The binder covered a mixed patch on holo-ACP synthase from Methanomicrobiales: helices displaying aromatic and aliphatic side chains among polar and charged ones, bordered by lysine-rich loops. The design was an 88-residue minibinder with three helices. No affinity measurements stand behind what follows; both the structures and the outcomes are predictions.

Target sequence: MDFMQISIGTDIVTIRRFNDIVNNEEYSFLQKNYSDNELDYCFSKENACSHLAGRFAGKEAVIKALYAYGLKPVAYKKIEILNDENGVPKVWIKVKSYEKLKTEISISHCEDKAIAFAIIYGVLEK

Starting binder: NLEMLRQWLRLLEWRVEDTRAFIANGGEPAKNSAYYAYLYAQGDKVASDDPNDGYEPVPSLEEHLRRLLARIEEVREMIAEEERRQAQ

At the outset, the binder's first helix supplied most of the contacts, running from M4 against the target's A48 to W14 against its Y27, S28 and Q31. The second helix rested tyrosines on the target, and R71 in the third paired with the target's D40. Each candidate was made from, and compared with, the best design so far, called the parent sequence.

Swapping in L11->V gave a weaker predicted binder. L11, on the first helix, had nestled against the target's aromatic Y27 and F43. Valine is shorter and less comfortable in a helix, either of which could have mattered, but the mutant could not be placed reliably on the target, so its contacts were unknown.

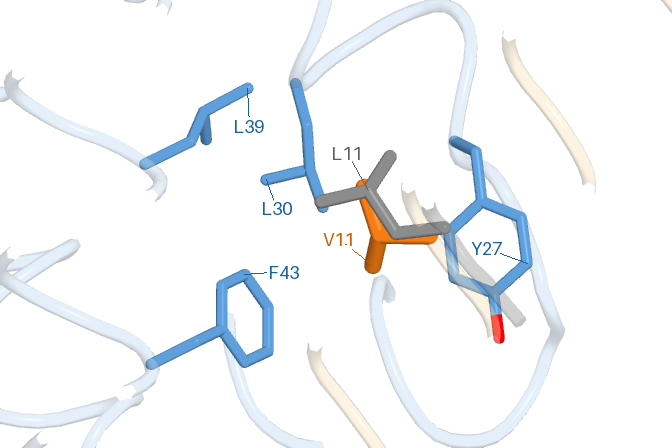
L11->V is shown with the old side chain in gray, the new one in orange, and the target's Y27, L30, L39 and F43 in blue. These views use one predicted model apiece and draw its polar contacts as dashes; the text follows the consensus of the predictions, so the two can differ.

With R15->K, the binder was predicted to hold the target far more firmly. Lysine kept this first-helix position's salt bridge to the target's D36 and gave up arginine's packing against its Q31. The binder shifted, gaining hydrogen bonds from W8 to target D40 and from D53 to target S97, while R10 left target Y27. The slimmer cation may have let the helix settle better without sacrificing the charge pair. This candidate became the parent sequence.

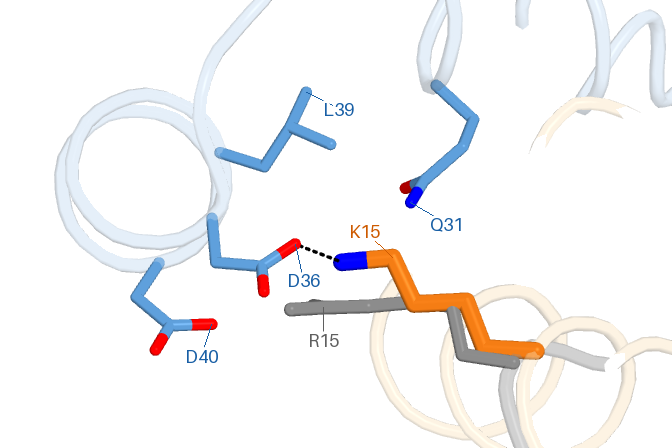
R15->K is shown beside the target's Q31, D36, L39 and D40.

When L11->Y was made, modelled binding got worse. Leucine had been touching the target's Y27, L39 and F43; tyrosine exchanged F43 for L30. The binder moved, and its W8 lost touch with target S44, suggesting that the larger ring did not fit the space leucine had occupied.

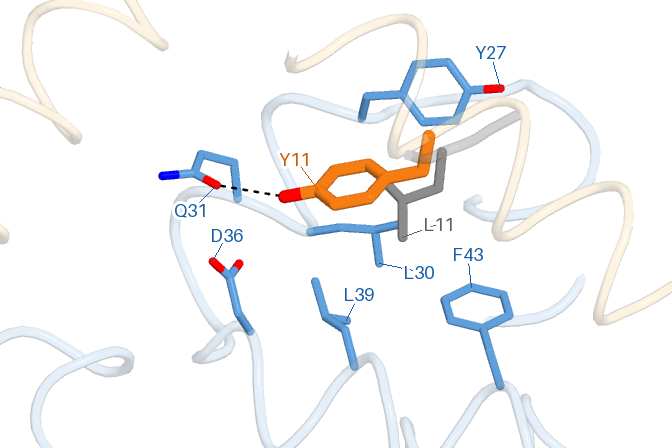
L11->Y is shown among the target's Y27, L30, L39 and F43.

Putting in M4->W left the binder weaker in the prediction. Near the start of the first helix, methionine had leaned on target A48. Tryptophan also reached the target's V22, N47 and C49 and hydrogen-bonded to its E46 backbone, while binder D53 lost its bond to target S97. The richer local contacts did not explain the decline.

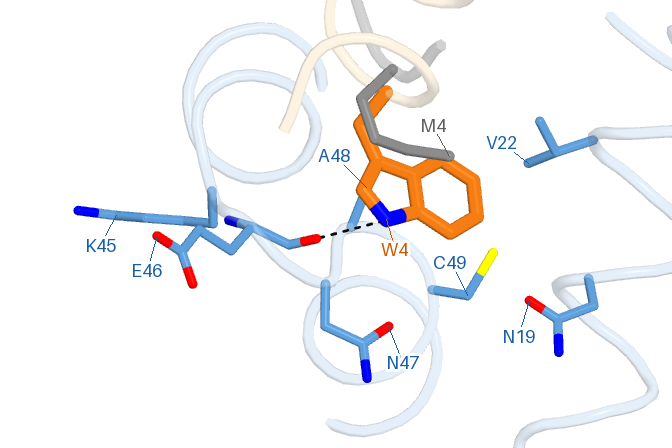
M4->W is shown with the target's V22, E46, N47, A48 and C49.

With V46->I + H64->R, the computed hold on the target was firmer. In a binder loop, isoleucine grazed the target's P73, V74 and A75, where valine had made no lasting contact. On the third helix, histidine had only brushed target D36, whereas arginine formed a salt bridge with it and a hydrogen bond to target Q31. Binder D18 also gained a bond to Q31, and binder Q7 and R10 re-engaged target Y27. Arginine's reach and charge suited this acidic spot, but the candidate could not separate the two mutations' effects. Both were carried forward.

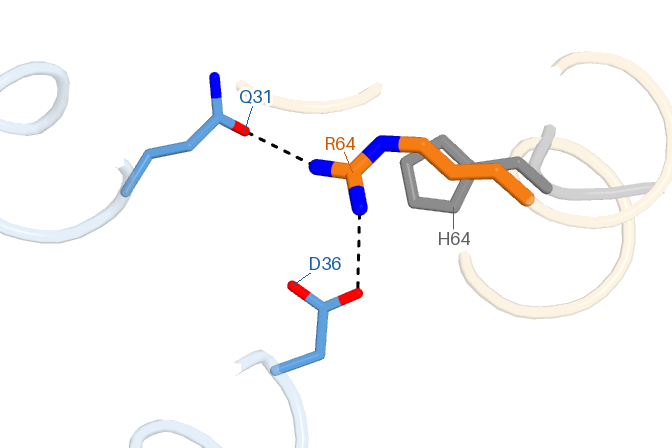
H64->R is shown next to the target's Q31 and D36.

When L11->Y was made in this new parent sequence, predicted binding again worsened. Tyrosine picked up the target's L30 and Q31 but let go of F43, and binder Q7, W8 and R10 each lost a contact. The extra bulk seemed to unsettle its neighbours along the helix.

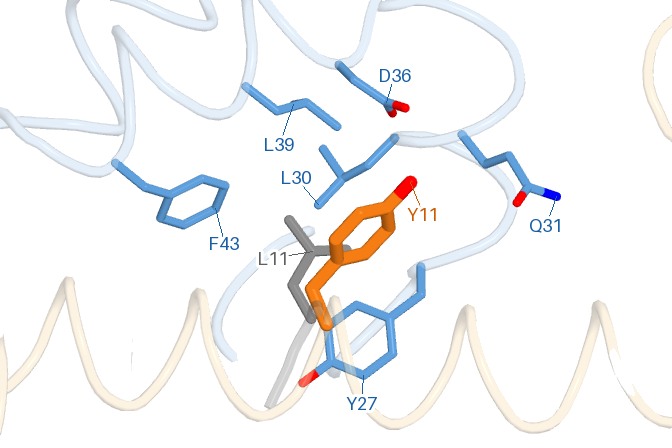
L11->Y is shown with the target's Y27, L30, Q31, L39 and F43.

Swapping in M4->R gave a binder expected to bind about as well as the parent sequence. Arginine preserved methionine's packing against the target's F43 and A48, added K45 and E46, and hydrogen-bonded to the target backbone. Binder Q7 switched from target Y27 to N23, and binder R10 slipped off Y27. A long, flexible side chain apparently sufficed here, and methionine stayed.

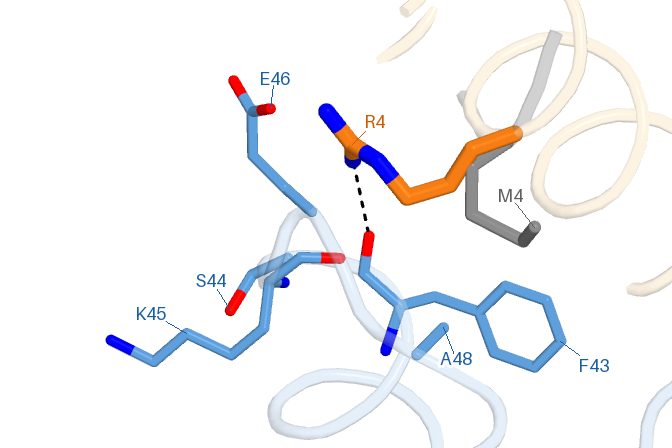
M4->R is shown alongside the target's F43, K45, E46 and A48.

With R64->V, the modelled binder held the target far less firmly. Short, uncharged valine made no stable contact, forfeiting arginine's links to the target's D36 and Q31. Binder D18 also lost its bond to Q31, and binder R71 its packing against target D40. Arginine appeared to support a small polar network.

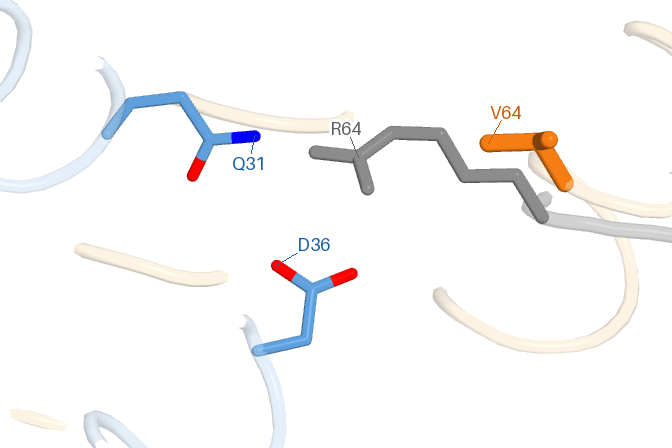
R64->V is shown near the target's Q31 and D36.

When G54->Y was made, the binder was predicted to bind about equally well. This loop glycine had skimmed target K94, and tyrosine merely skimmed the target's K78 and K96 instead. The ring seemed to find nothing substantial to rest against, and it was not kept.

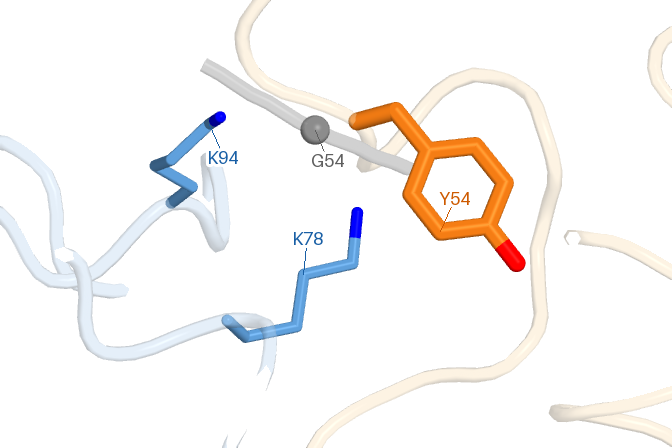
G54->Y is shown with the target's K78 and K94.

Introducing R64->M produced a far weaker predicted binder. Methionine, like valine, failed to engage the target's D36 or Q31, and the same contacts from binder D18 and R71 disappeared. Since methionine is long and flexible, the missing ingredient was probably arginine's charged, hydrogen-bonding tip.

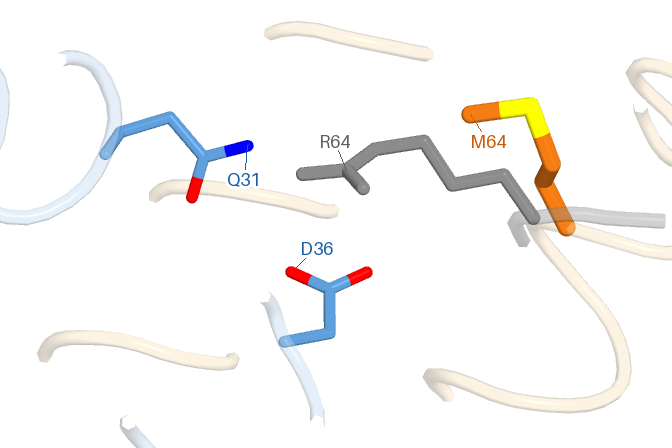
R64->M is shown beside the target's Q31 and D36.

With K15->Y, the computed grip was far looser. Tyrosine lay against the target's Q31 and L39, but the salt bridge to its D36 was gone, as was binder R64's bond to Q31. Arginine and lysine had both supplied a positive charge at position 15, and aromatic packing looked like a poor substitute.

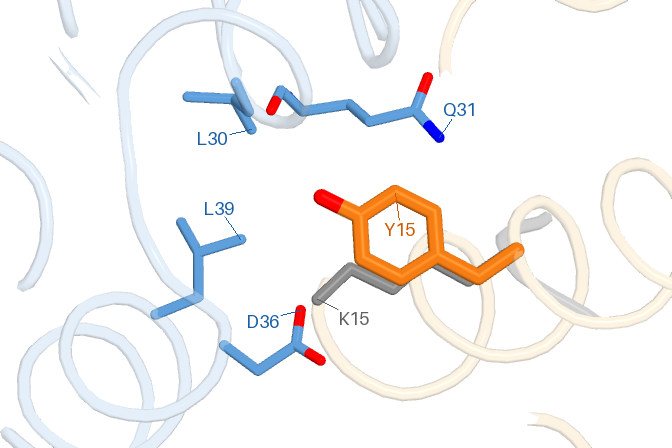
K15->Y is shown among the target's L30, Q31, D36 and L39.

When W8->Q was made, expected binding fell. This first-helix tryptophan had spread across the target's D40, F43 and S44. Glutamine retained the hydrogen bond to D40 but packed only against F43, and binder R71 stopped packing against D40. That suggested the broad ring contributed something beyond its hydrogen bond.

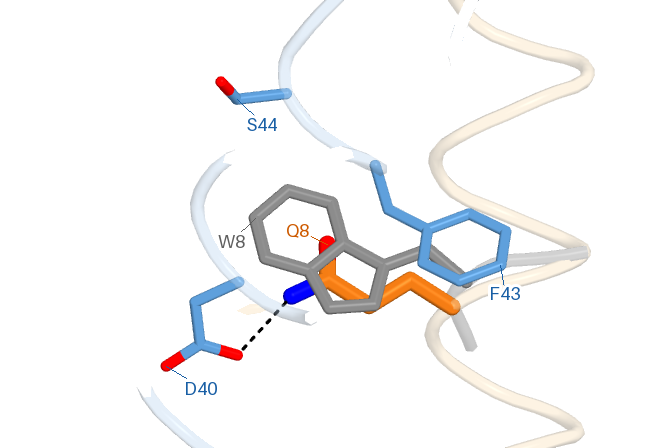
W8->Q is shown with the target's D40, F43 and S44.

Swapping in S33->N yielded a stronger predicted binder. The loop serine had made no consistent contact, and asparagine only brushed target Q31. Elsewhere, binder Y35 and Y38 settled against target K32 and the backbone of binder D44 bonded to target K72, although binder R64 lost its bond to Q31. The benefit may have been indirect, through the positioning of the second helix. This candidate became the parent sequence.

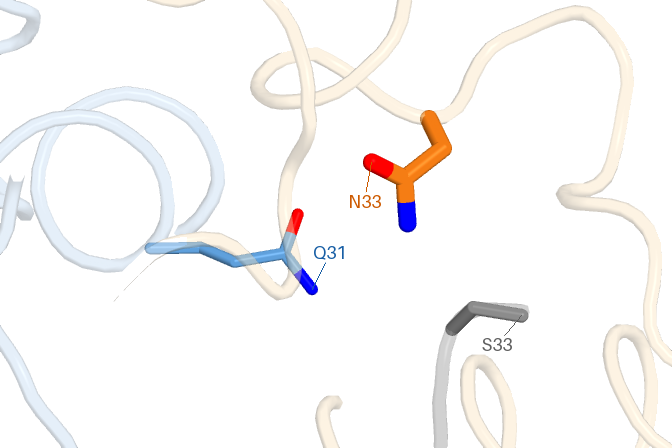
S33->N is shown near the target's Q31, with the old binder superimposed on the new pose.

With L11->Y on this background, the binder was predicted to hold on far less firmly. Leucine now contacted the target's Y27, L30, L39 and F43, and tyrosine once more surrendered F43. Binder K15 came close to the like-charged target K77, and binder S48 and D50 lost their contacts with the target's V95 and K78, respectively. Despite a new bond from binder D49 to the target's K96 backbone, a local misfit seemed to have spread across the interface.

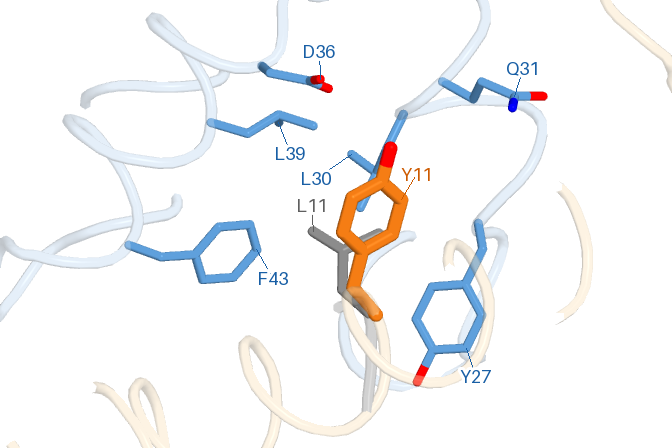
L11->Y is shown amid the target's Y27, L30, L39 and F43.

When M4->W was made in the same parent sequence, modelled binding was far worse. Tryptophan kept the target's F43 and A48 and added V22, N47 and C49. Farther away, binder Y38 left target K32, and the loop contacts from binder S48 and D50 vanished. Accommodating a rigid ring at one end may have cost the fit at the other.

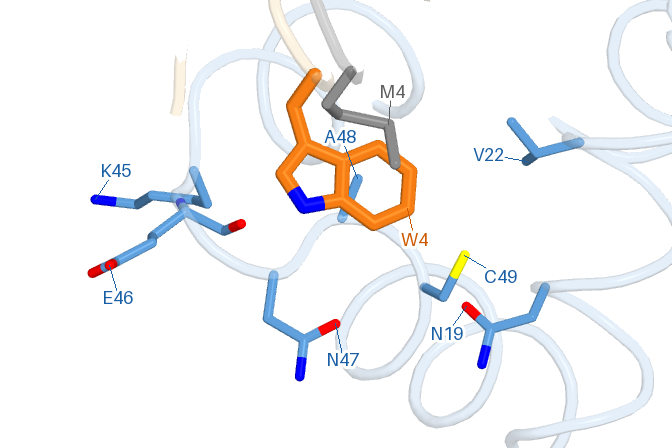
M4->W is shown next to the target's V22, N47, A48 and C49.

Swapping in L11->Y + A47->V left a far weaker binder in the prediction. Tyrosine again missed target F43. The loop alanine had packed against target Y98 and shared a backbone hydrogen bond with target P73, whereas valine only grazed the target's K72, P73 and V74. The binder shifted, and its Y35 came away from the target's K32 and K77. L11->Y had been very costly alone, so valine's share remained uncertain.

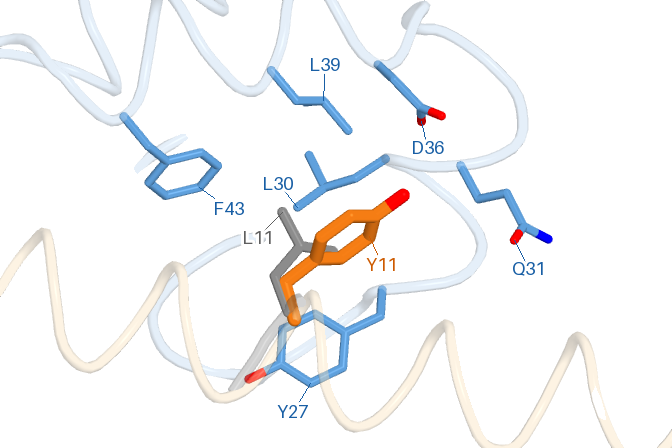
L11->Y is shown with the target's Y27, L30, Q31, D36, L39 and F43.

The best design overall carried R15->K + S33->N + V46->I + H64->R. It was predicted to bind far better than the starting binder, with a confidently modelled interface.

Final binder: NLEMLRQWLRLLEWKVEDTRAFIANGGEPAKNNAYYAYLYAQGDKIASDDPNDGYEPVPSLEERLRRLLARIEEVREMIAEEERRQAQ

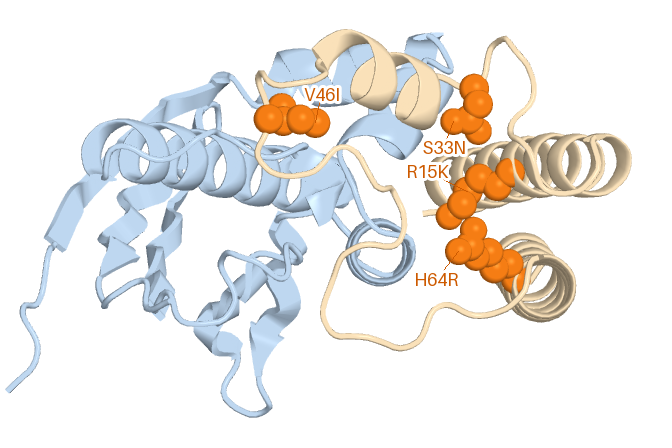
The whole final complex is shown with the target in pale blue, the binder in pale orange, and the side chains that differ from the start as orange spheres.

For this target, the predictions favored a closely fitted hydrophobic centre on the binder's first helix. That meant leucine at position 11 against the target's Y27, L30, L39 and F43, with a broad tryptophan at position 8 over its D40, F43 and S44. Binder position 4 accepted flexible methionine or arginine.

Beside that centre, they favored positive charges facing target D36: lysine over arginine at binder position 15, and arginine at 64. Asparagine was preferred to serine at 33, while isoleucine at 46 was never tested alone. Binder W14, Y35, Y38, R71 and the loop from D44 to Y55 extended the interface, though their individual contributions were largely untested.

The changes to avoid, by these predictions, were valine or tyrosine at binder position 11, tryptophan at 4, glutamine at 8, and uncharged replacements at 15 or 64. Larger side chains that gathered local contacts were no bargain when the rest of the interface loosened.